User: An exposed phenylalanine sits on one helix of my target, a TerB family tellurite resistance protein from Robertkochia. What suits the surface around it?

Target sequence: MKNKEEKLSLLSDLIYLVRSDHDVNEREYLFIQAVARNMKVDDDDLNRLFSDERPPYVAPETEPERILQFQRLLLLMNIDRRIHPKERLALKDCTLKMGLNPIAVDQVLSVMNNYPDRVVPPKVMIDIFKVYYN

Starting minibinder: MSKKELEKELKRKKKILKRMIKDPEISDYEIGKIFLEITELMIEIYGGDPDEFFEKYYDFDFSDFEEN

Modelled complex:
């Protein structure tokens, strides 16, 4: 697992995504809290991120970690099964900051509604991004 | 944790996911949460070799538990 600043940056982007459209609802908060706990970020640090204190941005260092964060963002955006235009824009912001190919990101977004549980299968994710590897 | 211990935990979480997918009372939120935990474990086990990670991740699919 990565250093604390990287963990806080990942959580900060999840918070940024959900706040782009409206106040954070209970399901969104519980999802972000579950991610934080799994990363071993304590509740006090998470509460500070919700309040105001955010570290300088630190992107995930590896492509697997960037893909994991993208899956987190996708699940969070789709938690209520509704399309939120401002959240879609915020998600694209986050993925650009991580260095993910924006055309690949758009392709994932175009197909994600085809999956009943809204989880984009690993095979589909890899096939889309593989086209853009250099 | 040792790689062997992590692989045992990965198998355990995959079994849990398999049961959750078949249970109509389990929400997409809970399925997504354990899916992310499995992905994170796979990065911990295989992430030191990105080619190995992508091979293992490519072979892991929800459909392995539903059809074939």
């Amino acid at each position: 697992m990565k250093n604390k600043e990287e963990k806080l940056s990942l959580l900060s982007d999840l918070i940024y995504l959900v706040r782009s459209d409206h106040d954070v609802n209970e399901r969104e908060y519980l999802f972000i809290q579950a991610v934080a706990r799994n990363m071993k970020v304590d509740d006090d640090d998470l509460n500070r991120l919700f309040s105001d204190e955010r570290p300088p941005y630190v992107a995930p260092e590896t492509e697997p970690e960037r893909i994991l964060q993208f899956q987190r963002l996708l699940l969070l955006m789709n938690i209520d099964r509704r399309i939120h235009p401002k959240e879609r824009l915020a998600l694209k912001d986050c993925t650009l900051k991580m260095g993910l190919n924006p055309i690949a990101v758009d392709q994932v977004l175009s197909v994600m509604n085809n999956y009943p549980d809204r989880v984009v299968p690993p095979k589909v994710m890899i096939d889309i991004f593989k086209v853009y590897y250099n | 944790m040792s790689k062997k211990e992590l692989e045992k935990e990965l198998k355990r979480k995959k079994k849990i996911l398999k049961r959750m997918i078949k249970d109509p009372e389990i929400s997409d939120y809970e399925i997504g949460k354990i899916f992310l935990e499995i992905t994170e474990l796979m990065i911990e086990i295989y992430g030191g070799d990105p080619d190995e990670f992508f091979e293992k991740y490519y072979d892991f699919d929800f459909s392995d538990f539903e059809e074939n």

Advisor: That residue, target Phe31, lies beside Leu68, Leu75 and Ile79, with prolines and charged residues nearby. The binder covers this area mainly with its second and third helices. All structures and binding outcomes here are computed predictions, with nothing measured.

User: The first trial is Glu25Lys/Asp28Lys. Binder Glu25, in a loop, has no lasting contact, while Asp28, in helix 2, pairs with target Arg81 and touches Asp117. Gain or loss?

Advisor: A predicted gain, making this the best design so far. Lys28 lies against target Pro116, Asp117 and Val119, while Lys25 stays free. A positive charge plausibly suits Asp117, though the two mutations are not tested separately.

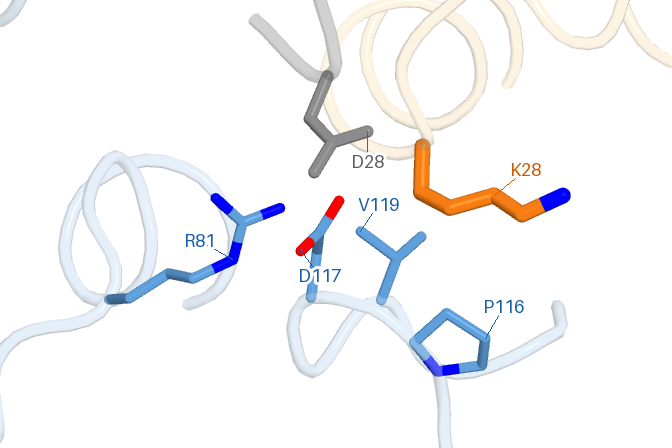
Asp28Lys with target Arg81, Pro116, Asp117 and Val119, the old side chain gray, the new orange and the target blue. Throughout, dashed lines are the polar contacts of just the one model drawn; only those that persist from model to model count as bonds in the text.

User: Characterise Leu36Gln/Tyr58Leu on that design. Leu36 in helix 2 contacts target Phe31, Gln71, Arg72 and Leu75; Tyr58 in helix 3 touches Ile126 and hydrogen-bonds to Asp127.

Advisor: Greatly impaired binding is predicted. Gln36 loses Phe31 and Gln71, and Leu58 cannot make the hydrogen bond. A polar amide among greasy residues and the missing hydroxyl may both cost.

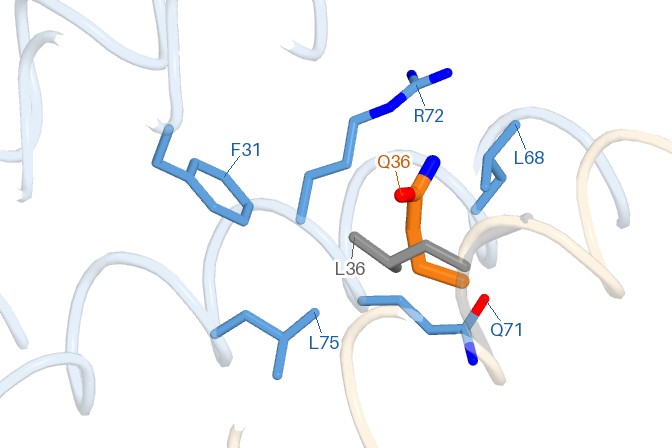
Leu36Gln with target Phe31, Leu68, Gln71, Arg72 and Leu75.

User: Does Phe62Leu/Ser63Asn/Phe65Leu diminish binding? Loop residue Phe62 rests on target Pro122; in helix 4, Ser63 is free and Phe65 rests on Pro121.

Advisor: Yes, sharply, in the prediction. None of the replacements holds a contact. Leucine probably lacks the reach of the rings that meet these prolines.

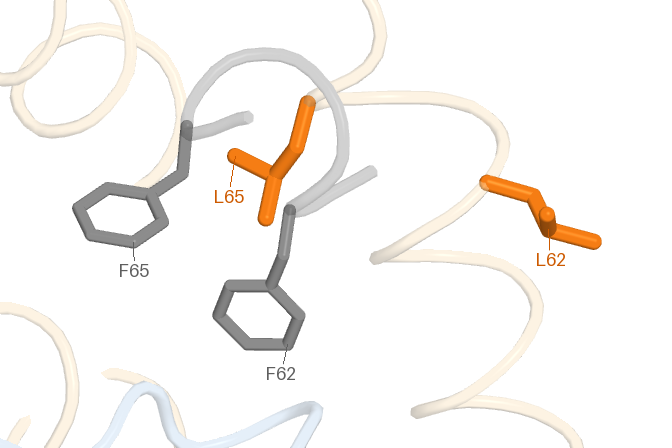
Phe65Leu and Phe62Leu, the old binder laid onto the new pose, with no target residue close enough to draw.

User: Is Ile43Leu/Pro50Ile/Phe53Ala a gain or a loss? Ile43 in helix 2 meets target Pro64, Glu65 and Leu68, while Pro50 and Phe53 in helix 3 also touch Pro64.

Advisor: Seemingly a large loss, with no reliable binding arrangement predicted. All three surround Pro64, so reshaping them together may spoil the fit, but there are no dependable contacts to check.

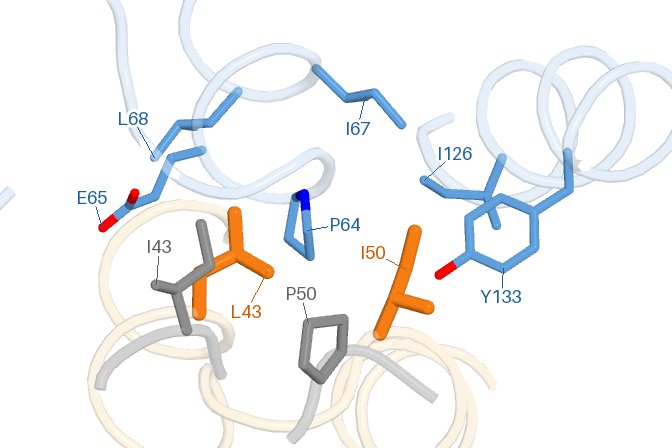
Ile43Leu and Pro50Ile with target Pro64, Glu65, Ile67, Leu68, Ile126 and Tyr133.

User: How does Tyr29Asn/Phe54Gln fare? Tyr29 in helix 2 covers target Phe31, Leu75 and Ile79; Phe54 in helix 3 touches Glu63, Pro64, Ile67, Ile126 and Tyr133.

Advisor: Predicted binding is about unchanged, and the mutations are not kept. Asn29 retains only Ile79 and Gln54 only Ile126. The binder shifts, bringing Phe35 onto target Gln71 and Tyr57 onto Ile67, which may compensate.

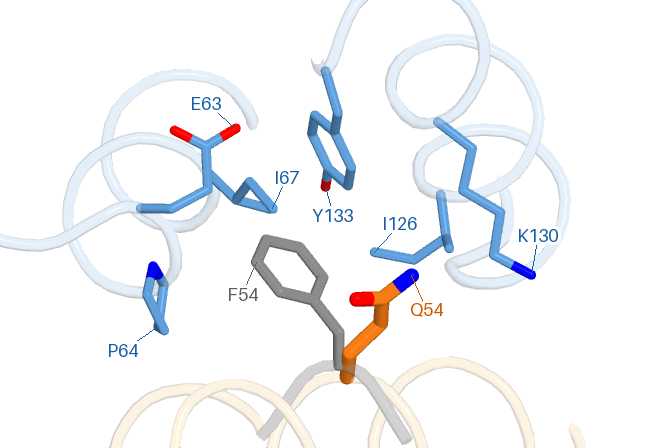
Phe54Gln with target Glu63, Pro64, Ile67, Ile126, Lys130 and Tyr133.

User: Is binding diminished by Phe35Lys/Phe54Met/Phe62Val? Phe35 in helix 2 lies on target Val119 and Pro122, Phe54 on the patch around Ile126, and Phe62 on Pro122.

Advisor: Yes, it is predicted to fall greatly. Lys35 trades its packing for a salt bridge with target Asp117, Val62 loses contact, and Met54 keeps all its partners except Tyr133. Since position 54 tolerates glutamine, stripping both rings from Pro122 seems the likelier cause.

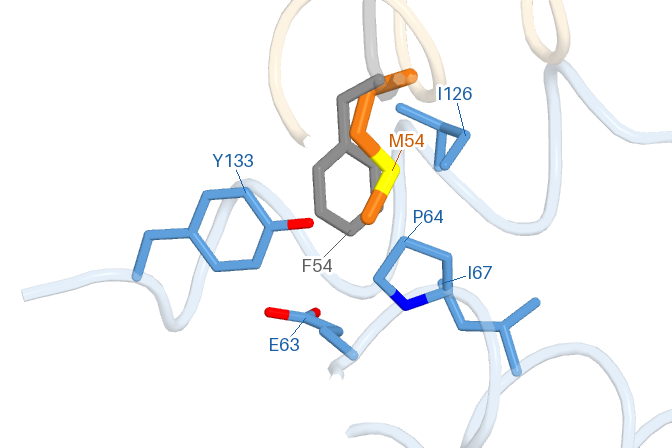
Phe54Met with target Glu63, Pro64, Ile67, Ile126 and Tyr133.

User: Gain or loss for Lys28Trp/Leu36Phe? Lys28 touches target Pro116, Asp117 and Val119, and Leu36 sits among Phe31, Gln71, Arg72 and Leu75.

Advisor: A large predicted loss, and the binder finds no convincing placement. Both replacements are bulkier, so crowding is possible, especially at the enclosed position 36.

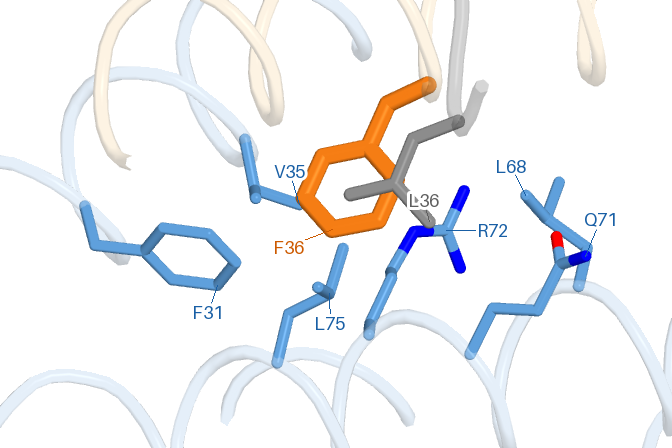
Leu36Phe with target Phe31, Val35, Leu68, Gln71, Arg72 and Leu75.

User: Characterise Tyr29Ile/Gly32Asp/Phe62Met. Tyr29 covers target Phe31, Leu75 and Ile79, Gly32 in helix 2 only grazes Leu75 and Val119, and Phe62 meets Pro122.

Advisor: Improved binding is predicted, so this becomes the best design so far. Ile29 keeps Ile79, Asp32 packs against Phe31 and Leu75, and Met62 spans Pro121 and Pro122. Binder Phe35 also gains target Gln71 and Leu75. Asp32 may fill space that glycine leaves, and flexible methionine may reach where leucine and valine cannot, but the credit is shared.

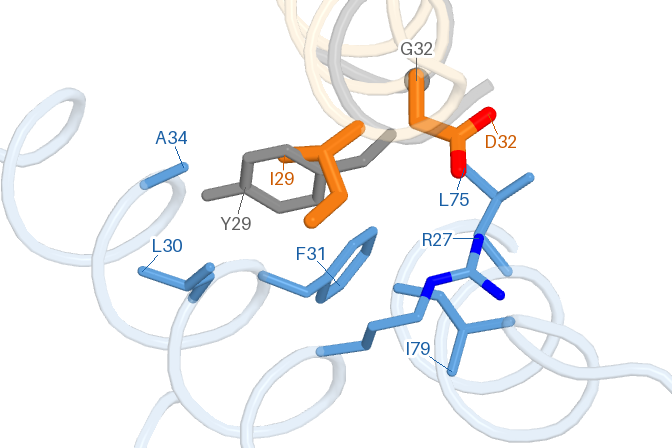
Tyr29Ile and Gly32Asp with target Arg27, Leu30, Phe31, Ala34, Leu75 and Ile79, the old binder laid onto the new pose.

User: From there, does Lys28Ile/Glu37Asp/Phe53Leu diminish binding? Lys28 now only brushes the target, including Ile79 and Asp117; Glu37 in helix 2 grazes Asn38, and Phe53 rests on Pro64.

Advisor: Yes, heavily, by prediction. The binder shifts, with Ile28 on target Phe31, Leu75 and Ile79, Asp37 free, and Leu53 on Thr62 instead of Pro64. The new hydrophobic contacts may come at the expense of those that binder Ile29, Asp32 and Phe35 lose.

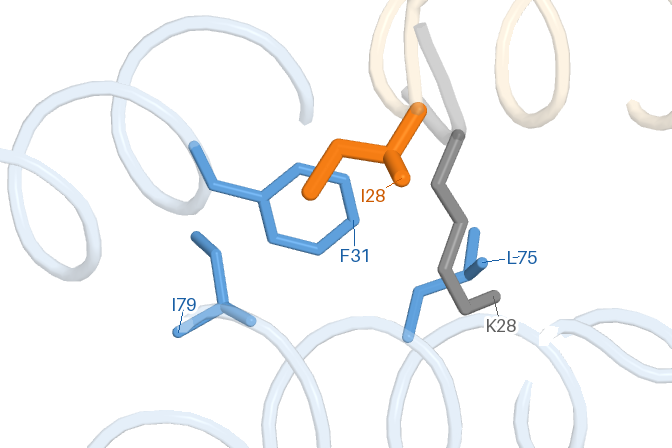
Lys28Ile with target Phe31, Leu75 and Ile79, the old binder laid onto the new pose.

User: Is Ile29Met/Phe54Arg a gain or a loss? Ile29 touches target Ile79, and Phe54 touches Glu63, Ile126 and Tyr133.

Advisor: Seemingly neither; the prediction is a wash, and the pair is not carried forward. Met29 moves to target Arg27 and Leu30, while Arg54 forms a salt bridge with Glu63 and keeps Tyr133. Both positions appear adaptable, perhaps because their surroundings mix polar and nonpolar partners.

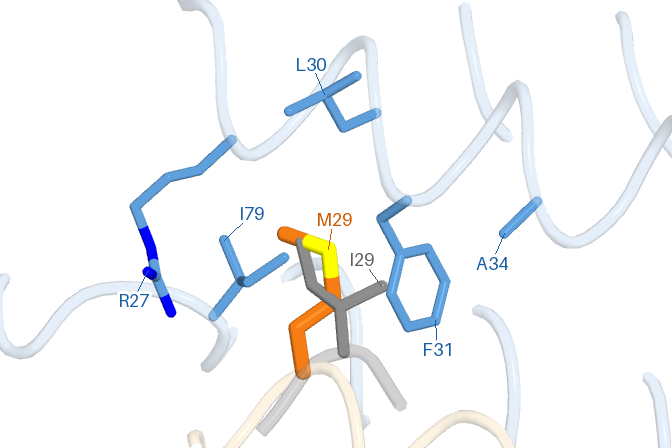
Ile29Met with target Arg27, Leu30, Phe31, Ala34 and Ile79.

User: What is the outcome of Asp32Ser/Tyr58Leu/Met62Ile? Asp32 contacts target Phe31 and Leu75, Tyr58 lies along Lys123, Ile126 and Asp127, and Met62 covers Pro121 and Pro122.

Advisor: Much weaker predicted binding. Ser32 loses Phe31, and Ile62 leaves the prolines for Lys123. Leu58 keeps its neighbours, adding Lys130 and a backbone hydrogen bond to Lys123, so lost packing at the other two positions may matter more. Still, both trials containing Leu58 fare poorly.

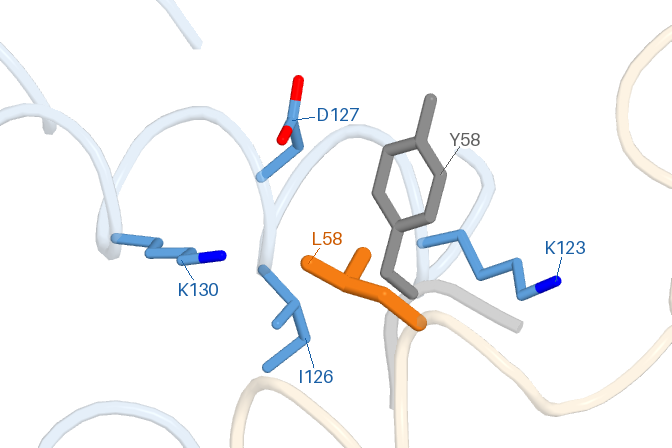
Tyr58Leu with target Lys123, Ile126, Asp127 and Lys130.

User: Is binding diminished in Asp32His/Phe53Leu? Asp32 sits against target Phe31 and Leu75, and Phe53 against Pro64.

Advisor: Yes, greatly, with no trustworthy complex predicted. Histidine may be too large there, but Leu53 also appears in an earlier poor variant, so either could be responsible.

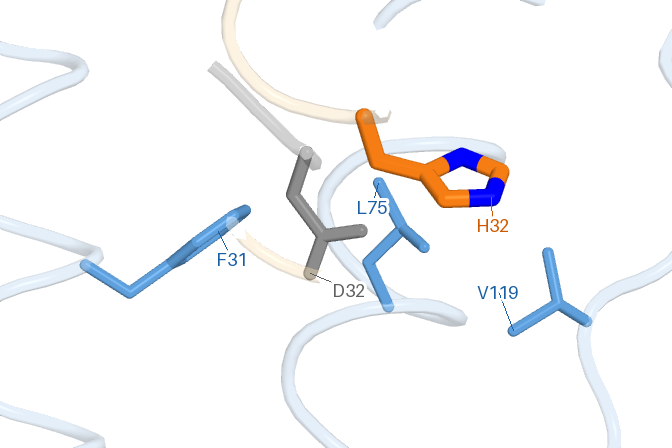
Asp32His with target Phe31, Leu75 and Val119.

User: Gain or loss for Phe53Leu/Tyr57Glu/Glu66Asp? Phe53 touches target Pro64. Tyr57 in helix 3 hydrogen-bonds to Gln71 and packs against Pro122 and Ile126, and Glu66 in helix 4 touches Pro116.

Advisor: A large computed loss, again without a settled placement. Glutamate would put a charge where a ring covers nonpolar surface, though the recurring Leu53 prevents assigning blame.

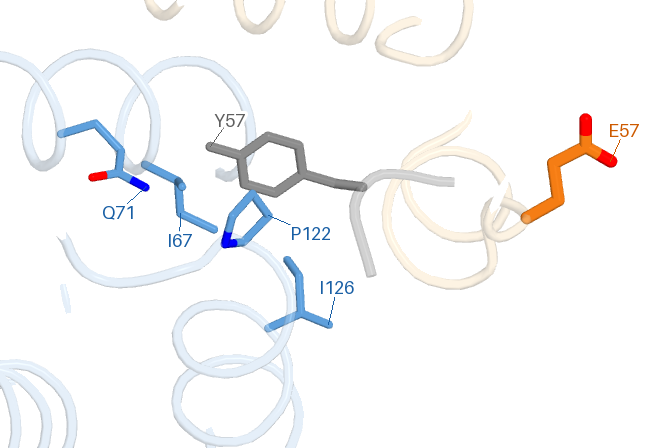
Tyr57Glu with target Ile67, Gln71, Pro122 and Ile126, the variant laid onto the earlier design's pose.

User: Characterise Asp32Ser/Glu40Asp/Ile43Ala. Asp32 meets target Phe31 and Leu75. Glu40 in helix 2 hydrogen-bonds to Asn38, pairs with Arg72 and touches Leu68, while Ile43 contacts Pro64, Glu65 and Leu68.

Advisor: Predicted binding is severely impaired. Asp40 keeps both polar interactions but loses Leu68, Ala43 hardly reaches Leu68, and Ser32 holds only Leu75. Shortening all three probably leaves the helix underpacked.

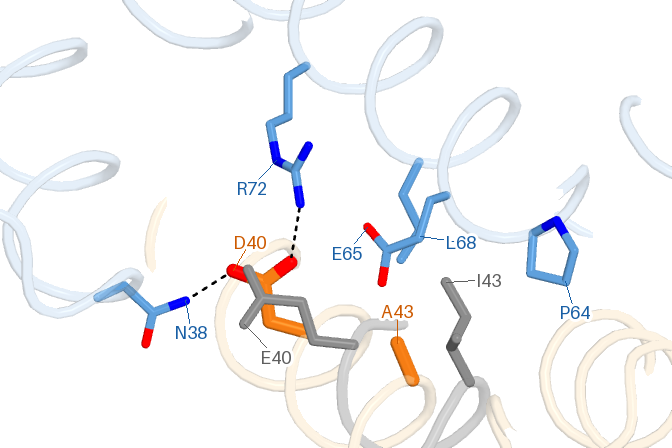
Glu40Asp and Ile43Ala with target Asn38, Pro64, Glu65, Leu68 and Arg72.

User: Does Glu37Ser/Tyr57Arg diminish binding? Glu37 skims target Asn38, and Tyr57 engages Gln71, Pro122 and Ile126.

Advisor: Yes, it is predicted to weaken. Neither replacement makes a lasting contact, and binder Phe35 loses target Gln71 and Leu75. Since Glu37 touches so little, losing tyrosine's ring and hydroxyl is the likelier explanation.

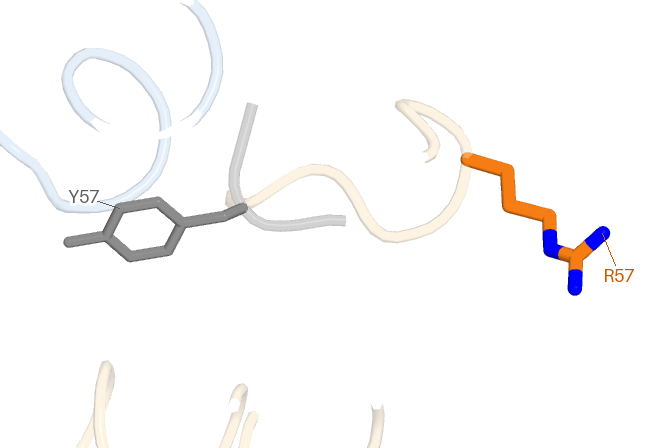
Tyr57Arg, the old binder laid onto the new pose, with no target residue close enough to draw.

User: Is Ile43Val/Tyr58His/Phe65Tyr a gain or a loss? Ile43 contacts target Pro64, Glu65 and Leu68, Tyr58 contacts Lys123, Ile126 and Asp127, and Phe65 now only grazes Pro116.

Advisor: Seemingly a gain in predicted binding, and it is kept. Val43 retains all its partners, and His58 touches Lys123 and Ile126 while hydrogen-bonding to Asp127. Tyr65 packs against target Pro116, Asp117 and Val119 and hydrogen-bonds to Asp117. Rings that can donate hydrogen bonds plausibly suit these aspartates, though no mutation is isolated.

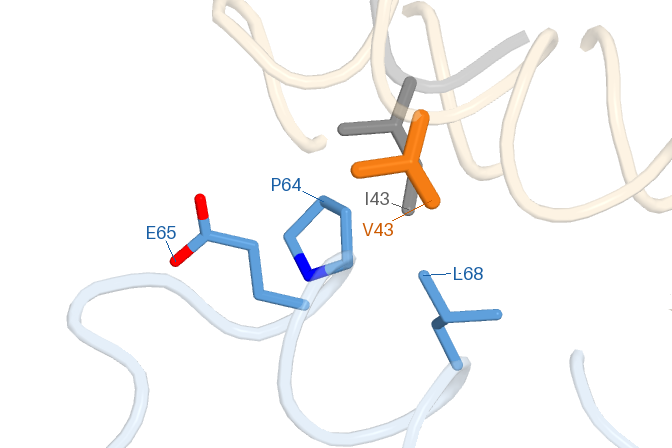
Ile43Val with target Pro64, Glu65 and Leu68.

User: Which design is best overall?

Advisor: That one, predicted to bind far better than the start. It carries Glu25Lys/Asp28Lys/Tyr29Ile/Gly32Asp/Ile43Val/Tyr58His/Phe62Met/Phe65Tyr.

Final sequence: MSKKELEKELKRKKKILKRMIKDPKISKIEIDKIFLEITELMVEIYGGDPDEFFEKYHDFDMSDYEEN

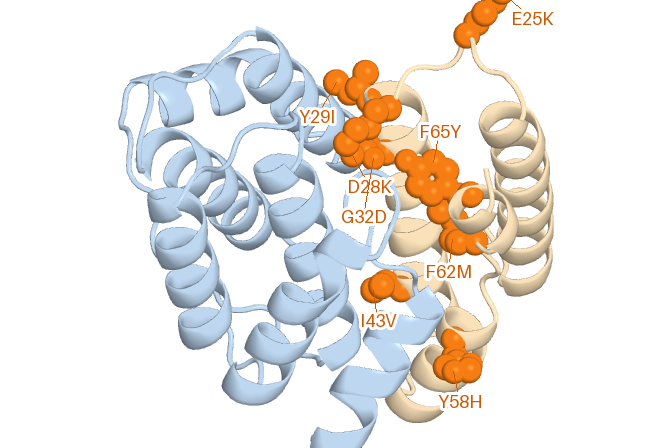
The whole final complex, target pale blue and binder pale orange, with side chains that differ from the start as orange spheres.

User: What does this target want from a binder?

Advisor: The predictions favor closely fitted packing supported by hydrogen bonds, though grouped mutations make each preference an inference. On binder helix 2, they favor Asp32 and Phe35 against target Leu75, Leu36 against Phe31, Glu40 reaching Asn38, Leu68 and Arg72, and valine or isoleucine at 43 beside Pro64. Lysine at 28 appears to suit target Asp117.

Further along the binder, they favor Phe53 on target Pro64, Tyr57 linking Gln71 with Pro122 and Ile126, histidine or tyrosine at 58 by Asp127, methionine or phenylalanine at 62 on Pro122, and Tyr65 by Asp117. Binder positions 29 and 54 are more forgiving.

They argue against charges at binder positions 35 and 57, glutamine or phenylalanine at 36, serine or histidine at 32, smaller residues at 53, branched aliphatic residues at 62, and shortening several packing side chains together.